The starting design is an 88-residue minibinder directed at a PqqD family protein from Tistrella mobilis. All structures here are computed, and each effect on binding is a judgement from how a structure prediction model rates the interface, not a measurement.

Target sequence: MENVGLITFTTEIRRNKDIIQTYVEDNLLLMNIISGKYFEFDCISAEIWEQISNEITVSDLITELTTRYEENASHLQDDVLEFLGFLAENGLIETNTPAGR

Starting binder sequence: ETLEQQVIRIFFREFVLLKKEFNGDRKKVREELDKARERIAKEFAKENGLSKEEYDEYYKALEEAQEKLFRNLSYSLLSKKKRESLNQ

Folding the sequences together gives this model.
């Protein structure tokens, strides 16, 4: 019915511009100034967030993380997709899945 | 650029400074932010000449922003405890 969280490997993702952030020690603190929602990301989540600093496809993001963590790609894919869904649902990222034009 | 967005920025800044000062002691940060809320509300109302109704609305926005700060910490993708207990 609704296309909420339509994220595939070809989806382009980018940070929402209404996010303020800073580090306190190793934790990344973020706030969406529109919704007032607050988040703390640990090392793994913060690293994913940093990889999204420029627009990136989901497939490229997973490739970067797999290389860095030397993890099984299928296990890592599920975790990354779940986290990206969380980010999209909470207005931290914008998504664009290319369509033919 | 709305009043509510300005409130959120002010509170986030205060919250971050308090977390640094008290080594992330959640209870102390909350206590000090409670005190800062009243100070921030009074200063803003004075600087902007708020009516009583405008002050009440502003103060309510501050309370809601503060509540979201502490409620959303528990909503993060994985809580700190849950992540630490996962053997990844």
């Amino acid at each position: 019915m609704e296309n909420v969280g339509l994220i595939t490997f070809t989806t382009e993702i980018r940070r929402n511009k209404d996010i303020i952030q800073t580090y306190v020690e190793d934790n990344l603190l973020l706030m969406n100034i529109i919704s007032g929602k607050y988040f703390e990301f640990d090392c793994i989540s913060a690293e994913i967030w940093e990889q999204i600093s420029n627009e990136i496809t989901v497939s490229d993001l997973i490739t970067e993380l797999t290389t860095r963590y030397e993890e099984n790609a299928s296990h890592l894919q599920d975790d990354v997709l779940e986290f990206l869904g969380f980010l999209a649902e909470n207005g931290l990222i914008e998504t664009n899945t290319p369509a033919g034009r | 650029e709305t009043l509510e967005q300005q409130v959120i920025r002010i509170f986030f800044r205060e919250f971050v400074l308090l977390k640094k000062e008290f080594n992330g002691d959640r209870k102390k940060v909350r206590e000090e932010l409670d005190k800062a809320r009243e100070r921030i509300a009074k200063e803003f109302a004075k600087e902007n000449g708020l009516s009583k109704e405008e002050y009440d609305e502003y103060y309510k926005a501050l309370e809601e922003a503060q509540e979201k700060l502490f409620r959303n910490l528990s909503y993060s993708l994985l809580s700190k405890k849950k992540r630490e207990s996962l053997n990844q």

Binder helices 1 and 3 lie against the target's strands and an adjoining loop. From helix 1, Phe12 sits among target Ile20, Thr22, Leu29, Met31 and Tyr38, Phe15 rests on target Tyr38, and Lys19 forms a salt bridge with target Glu40. From helix 3, Leu69 covers target Met31 and Tyr38, while Asn72 meets target Lys37 and Tyr38. In the following binder loop, Tyr75 and Leu77 reach target Phe86 and Phe83, respectively. Each round is compared with the working design, the best one up to that point.

## Round 1: A65I

A65I, in helix 3, is predicted to stabilize the complex. Alanine has no consistent partner, whereas isoleucine reaches target Met31 and Ile33, probably extending the hydrophobic interface. The pose adjusts, with binder Lys20 gaining a salt bridge to target Glu25 and binder Phe12 leaving target Ile20. The replacement enters the working design.

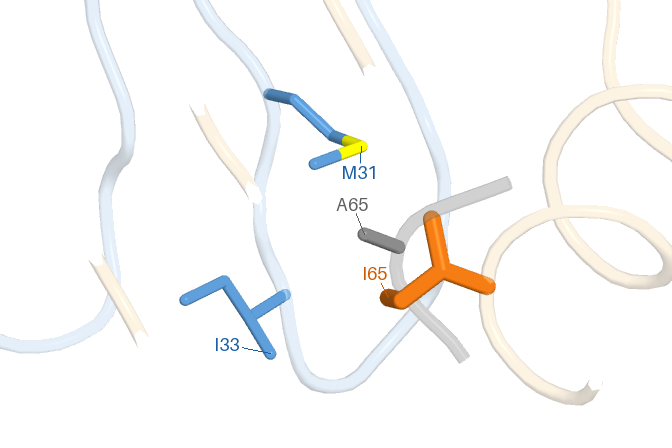
A65I beside target Met31 and Ile33, with the old binder laid onto the new pose; close-ups show the old side chain in gray, the new in orange and target residues in blue. Each close-up shows one of several predicted models, with close polar atoms joined by dashes; the text goes by what most predictions agree on, which may be fewer bonds.

## Round 2: F15R

With F15R, in helix 1, predicted affinity falls sharply. Phenylalanine lies against target Tyr38, and the arginine variant cannot be placed reliably on the target. A flexible, charged side chain is presumably a poor substitute for this ring-to-ring contact, and Phe15 stays.

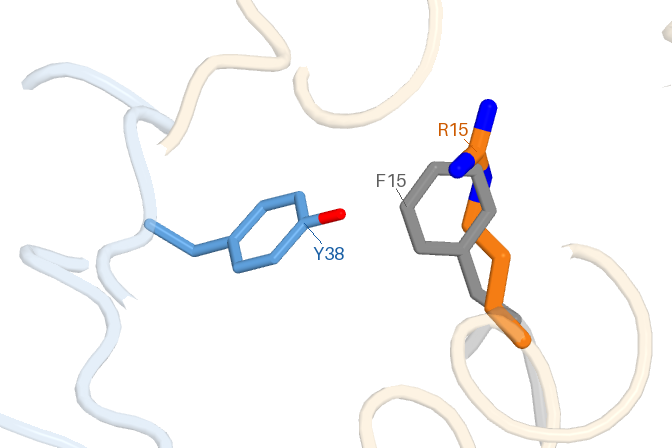
F15R shown with target Tyr38.

## Round 3: R13Y

R13Y ranks lower and is dropped. In the working design, this helix 1 arginine rests on target Thr22 and hydrogen-bonds to the backbone of target Tyr23. Tyrosine only grazes target Ile20 and Gln21, and neighbouring contacts rearrange as the binder moves. Loss of the backbone hydrogen bond is a plausible cause.

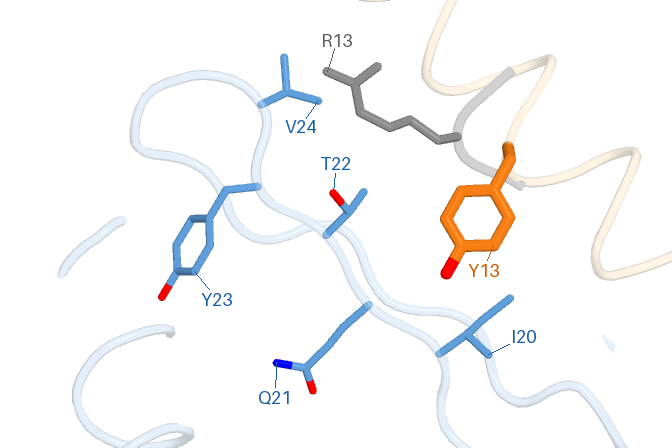
R13Y alongside the target stretch from Ile20 to Val24.

## Round 4: L69D

L69D is predicted to be strongly deleterious and is not kept. Leucine covers target Met31 and Tyr38 from helix 3, while aspartate holds no lasting contact. In the altered pose, binder Arg13 and Lys68 also lose their hydrogen bonds to the backbones of target Tyr23 and Ile33, respectively. A short carboxylate is likely costly to bury against this largely nonpolar surface.

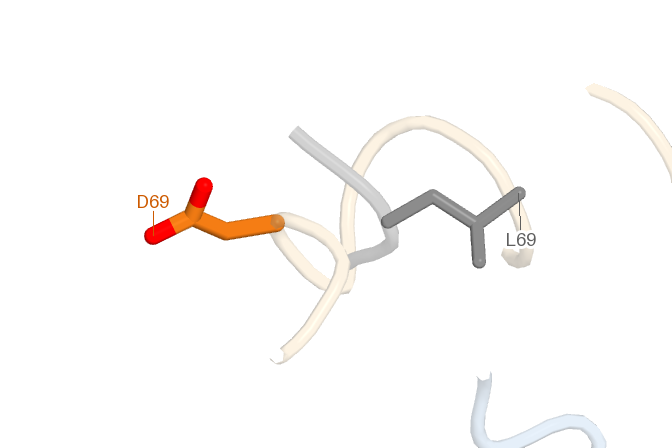
L69D, with the old binder laid onto the new pose and no target residue near enough to draw.

## Round 5: L17E

Predicted affinity falls with L17E, so leucine remains. Either side chain at this helix 1 position only brushes target Val24. The binder repositions and its Arg13 loses contact with target Thr22, but the contacts at position 17 itself do not explain the result.

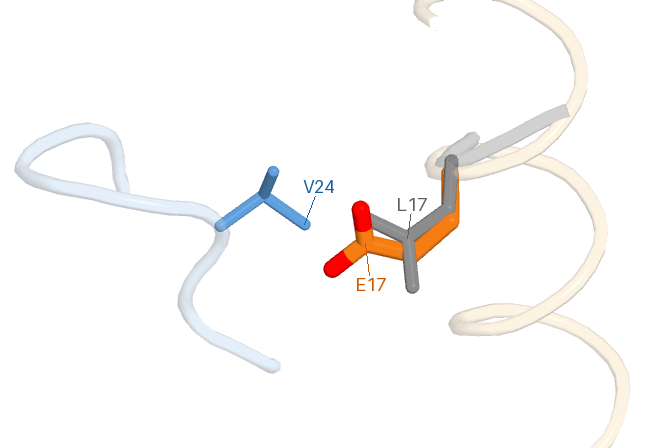
L17E next to target Val24.

## Round 6: L69E

L69E is predicted to destabilize the complex and is set aside. Glutamate, like aspartate, fails to maintain leucine's contacts with target Met31 and Tyr38. The pose changes, adding contacts from binder Leu73, Tyr75 and Leu77 but breaking polar links to target Glu25, Ile33 and Ser35. Extra length apparently does not make an acid suitable here.

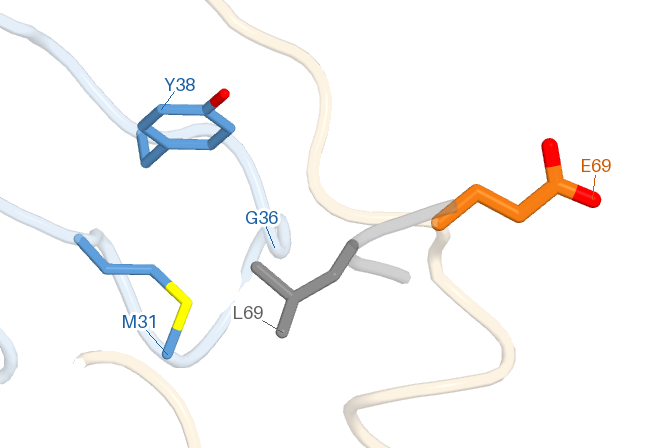
L69E with target Met31, Gly36 and Tyr38.

## Round 7: K82M

K82M, in helix 4, is predicted to be neutral. Lysine has no persistent contact at this stage, whereas methionine nestles against target Ile48, Asp79 and Val80. Binder Lys81 also gains a salt bridge to target Glu82, and binder Ser85 a hydrogen bond to target Asp79. Why these additions bring no clear benefit is not evident, and the working design keeps Lys82.

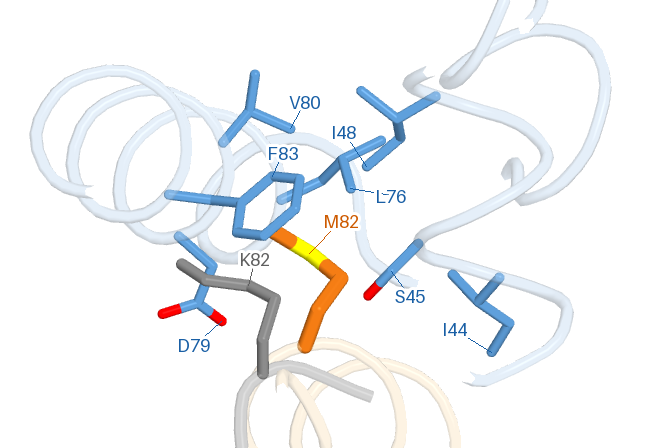
K82M among target residues including Ile44, Ile48, Asp79 and Val80.

## Round 8: L69F

The L69F variant ranks lower and is discarded. Phenylalanine preserves the contact with target Met31 but not that with Tyr38, although binder Arg9 and Tyr75 pick up target Thr22 and Lys37, respectively. Hydrophobicity alone seems insufficient: a flat ring may fit this site less well than branched leucine.

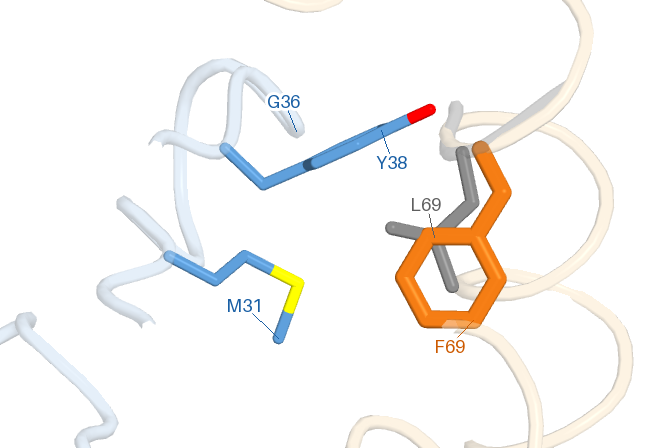
L69F near target Met31, Gly36 and Tyr38.

## Round 9: L86F

L86F leaves predicted affinity about the same. Leucine in helix 4 lightly touches target Asp79, and phenylalanine instead leans on target Ile44. The new pairing is chemically reasonable, but a position so near the binder's end may contribute little. Leu86 is retained.

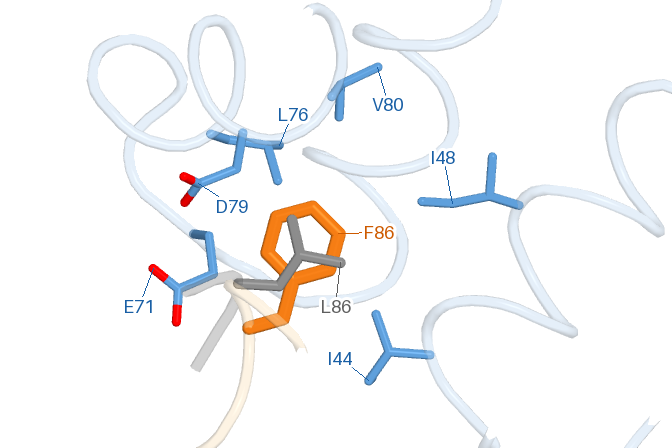
L86F with surrounding target residues, including Ile44, Leu76 and Asp79.

## Round 10: K19P

K19P is predicted to destabilize the complex severely and is rejected. Lysine makes only marginal contact with target Tyr38 in the working design, yet the proline variant has no dependable docked arrangement. Proline lacks the backbone amide hydrogen needed within a helix, so it probably distorts helix 1, which presents much of the binding surface.

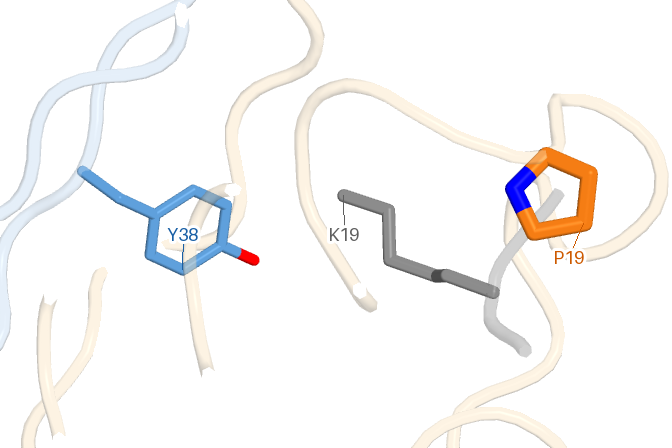
K19P near target Tyr38, with the variant laid onto the earlier design's pose.

## Round 11: L77F+R83N

Predicted affinity rises with L77F+R83N, and both replacements are carried forward. Binder Leu77 has no regular partner in the working design, whereas phenylalanine reaches from the loop to target Phe39 and Phe86. In helix 4, Asn83 gives up arginine's salt bridge to target Asp42 without finding another contact. Binder Lys20 meanwhile switches its salt bridge from target Glu25 to Glu40. The aromatic packing may outweigh the lost charge pair, but neither replacement is tested alone, so the credit cannot be assigned.

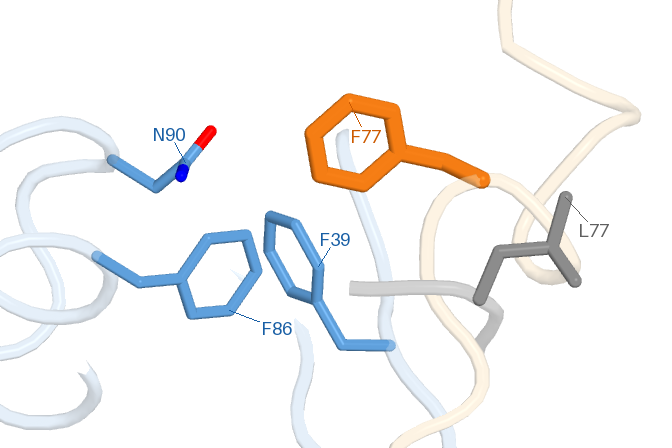
L77F with target Phe39, Phe86 and Asn90, the old binder being laid onto the new pose.

## Round 12: R13K

R13K ranks about level with the working design, which keeps arginine. Lysine preserves both the contact with target Thr22 and the hydrogen bond to the target Tyr23 backbone, and also meets target Val24. Together with round 3, this suggests that the site suits a long, positively charged hydrogen-bond donor.

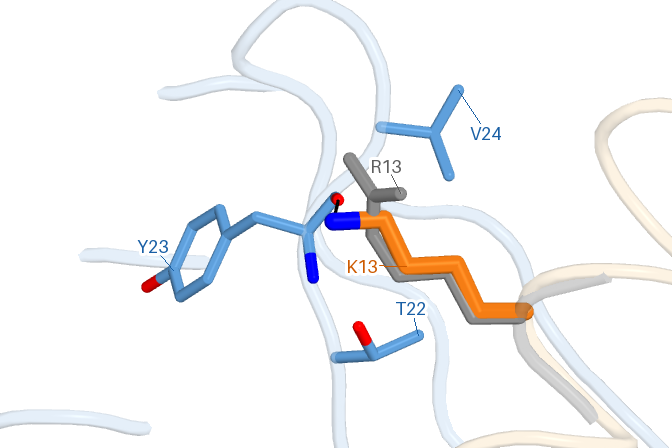
R13K beside target Thr22, Tyr23 and Val24.

## Round 13: R13V+L69T

R13V+L69T ranks far lower, and neither replacement is kept. Valine still touches target Thr22, but its side chain cannot hydrogen-bond to the Tyr23 backbone. Threonine only skims target Met31 and Gly36 and no longer covers Tyr38. Binder Lys68 also loses its bond to the target Ile33 backbone. Both shorter side chains give up interactions that appear useful, though their shares of the decline cannot be separated.

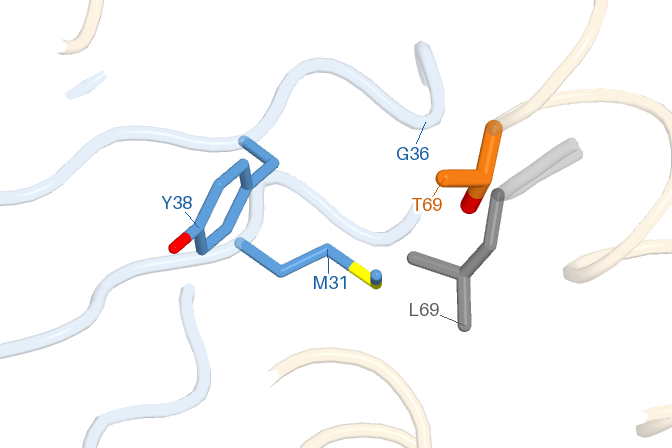
L69T shown with target Met31, Gly36 and Tyr38.

## Round 14: L69Y

With L69Y, predicted affinity falls steeply, and leucine again stays. Like phenylalanine, tyrosine contacts target Met31 but misses Tyr38. The hydrogen bond from the binder Asn72 backbone to target Tyr38 disappears too, while binder Phe77 gains target Phe83. The ring is probably the wrong shape, and its hydroxyl may add a cost of burial.

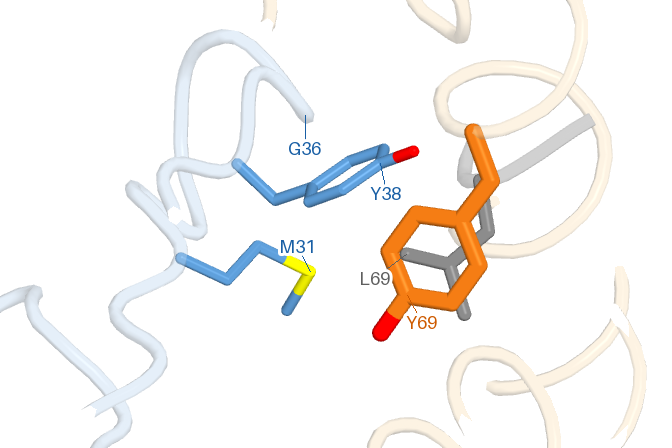
L69Y alongside target Met31, Gly36 and Tyr38.

## Round 15: F12H

F12H is predicted to be highly deleterious and is not adopted. From helix 1, phenylalanine fills a site formed by target Thr22, Leu29, Leu30, Met31 and Tyr38. With histidine, no trustworthy binding mode emerges. The smaller, more polar ring likely cannot serve as the hydrophobic anchor at the centre of this surface.

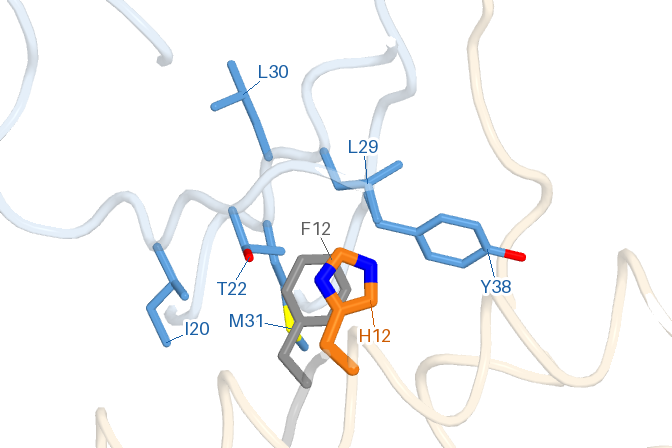
F12H among target Ile20, Thr22, Leu29, Leu30, Met31 and Tyr38.

## Round 16: K80N

K80N, in helix 4, has essentially no effect on predicted affinity. Lysine makes glancing contact with target Phe41, and asparagine does the same with target Glu40, as fits a peripheral position. The bond between the binder Asn72 backbone and target Tyr38 is lost here as well, so that loss alone is unlikely to explain round 14. Lys80 remains.

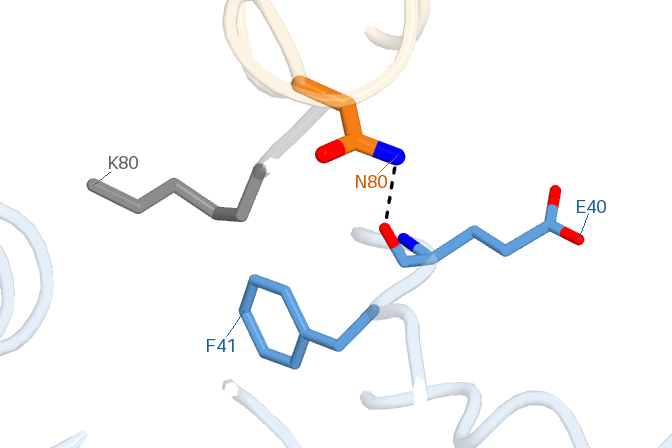
K80N near target Glu40 and Phe41, with the old binder laid onto the new pose.

## Round 17: I8V+N72I

I8V+N72I is predicted to destabilize the complex greatly, and the pair is dropped. In helix 1, valine settles against target Ile20, where isoleucine only brushes Ile20 and Met31. In helix 3, Asn72 lies along target Gly36, Lys37 and Tyr38, hydrogen-bonds to the target Ser35 backbone, and bonds to Tyr38 through its own backbone. Isoleucine at position 72 retains only the packing against Tyr38, and the binder moves. Loss of this polar network is the likelier cause, but a contribution from I8V cannot be excluded.

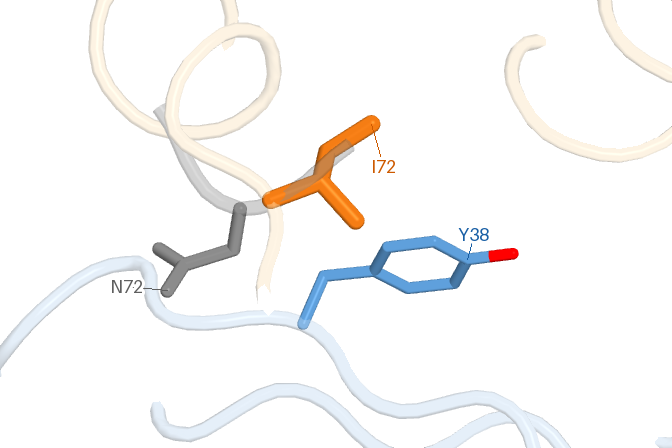
N72I beside target Tyr38, with the old binder laid onto the new pose.

## Round 18: K68Q

K68Q, in helix 3, ranks lower and is not retained. Lysine hydrogen-bonds to the backbone of target Ile33 and Ile34 and lies against Ile34 and Gly36, whereas glutamine keeps only Gly36. In the resulting pose, binder Tyr75 gains backbone-to-backbone bonds with target Tyr38 and Glu40, but binder Lys20 loses its salt bridge to Glu40. Lysine's reach and charge seem better matched to the carbonyls of this target loop.

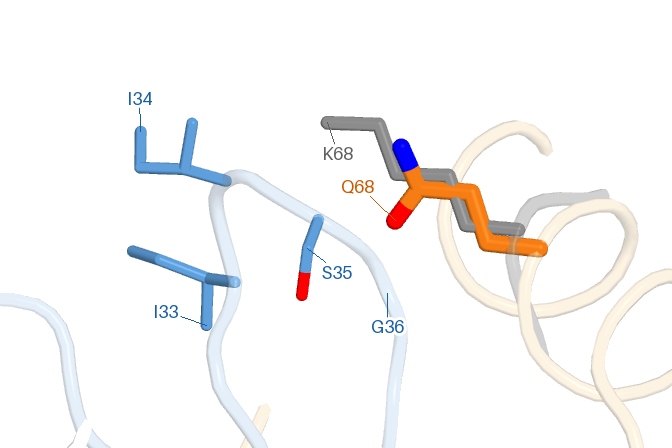
K68Q with target Ile33, Ile34, Ser35 and Gly36.

## Round 19: S74D

S74D is predicted to be beneficial and joins the working design. Serine in the binder loop just grazes target Tyr38, and aspartate has no sustained contact with the target. The only gain elsewhere is between binder Ile8 and target Ile20. These contacts do not readily explain the improvement, though an effect on loop conformation is possible.

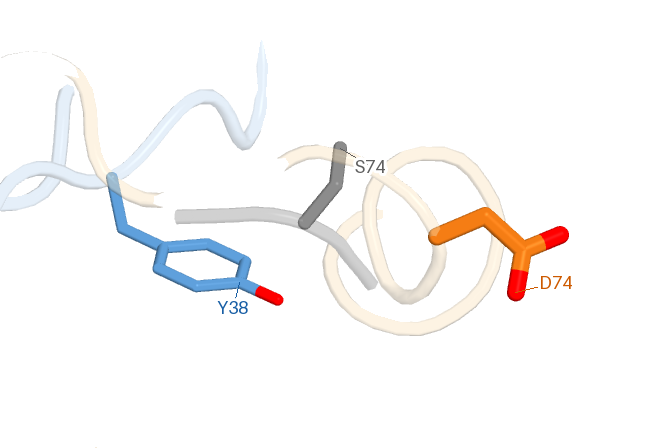
S74D shown with target Tyr38.

## The resulting design

The best design overall carries A65I+S74D+L77F+R83N. It ranks far higher than the starting design, and its interface is predicted with confidence.

Final binder sequence: ETLEQQVIRIFFREFVLLKKEFNGDRKKVREELDKARERIAKEFAKENGLSKEEYDEYYKALEEIQEKLFRNLDYSFLSKKKNESLNQ

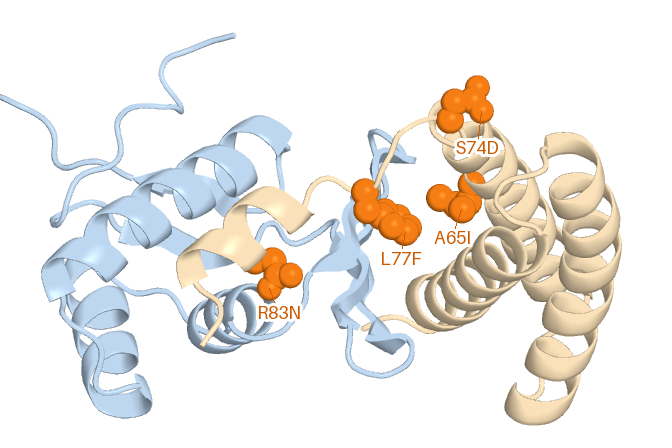
The whole final complex, with the target in pale blue, the binder in pale orange and side chains that differ from the start as orange spheres.

The predictions favor a binder that covers target Met31, Tyr38 and their neighbours with well-fitted nonpolar side chains: phenylalanine at binder positions 12 and 15, isoleucine at 65 and leucine at 69. Shape appears to matter at 69, where every alternative tried loses the contact with target Tyr38. Phenylalanine at 77 extends the interface to target Phe39, although its support comes only from its pairing with R83N.

Around this core, the predictions favor hydrogen-bond donors that reach the target's backbone: arginine or lysine at binder position 13, lysine at 68 and probably asparagine at 72. Aspartate is preferred to serine at 74, and leucine to glutamate at 17, for reasons the contacts leave open. Binder positions 80, 82 and 86 tolerate the replacements tried, but extra contacts there bring no predicted gain. The changes to avoid are polar or charged residues in the nonpolar core, aromatic rings at 69, loss of the donors to the target backbone, and proline within helix 1.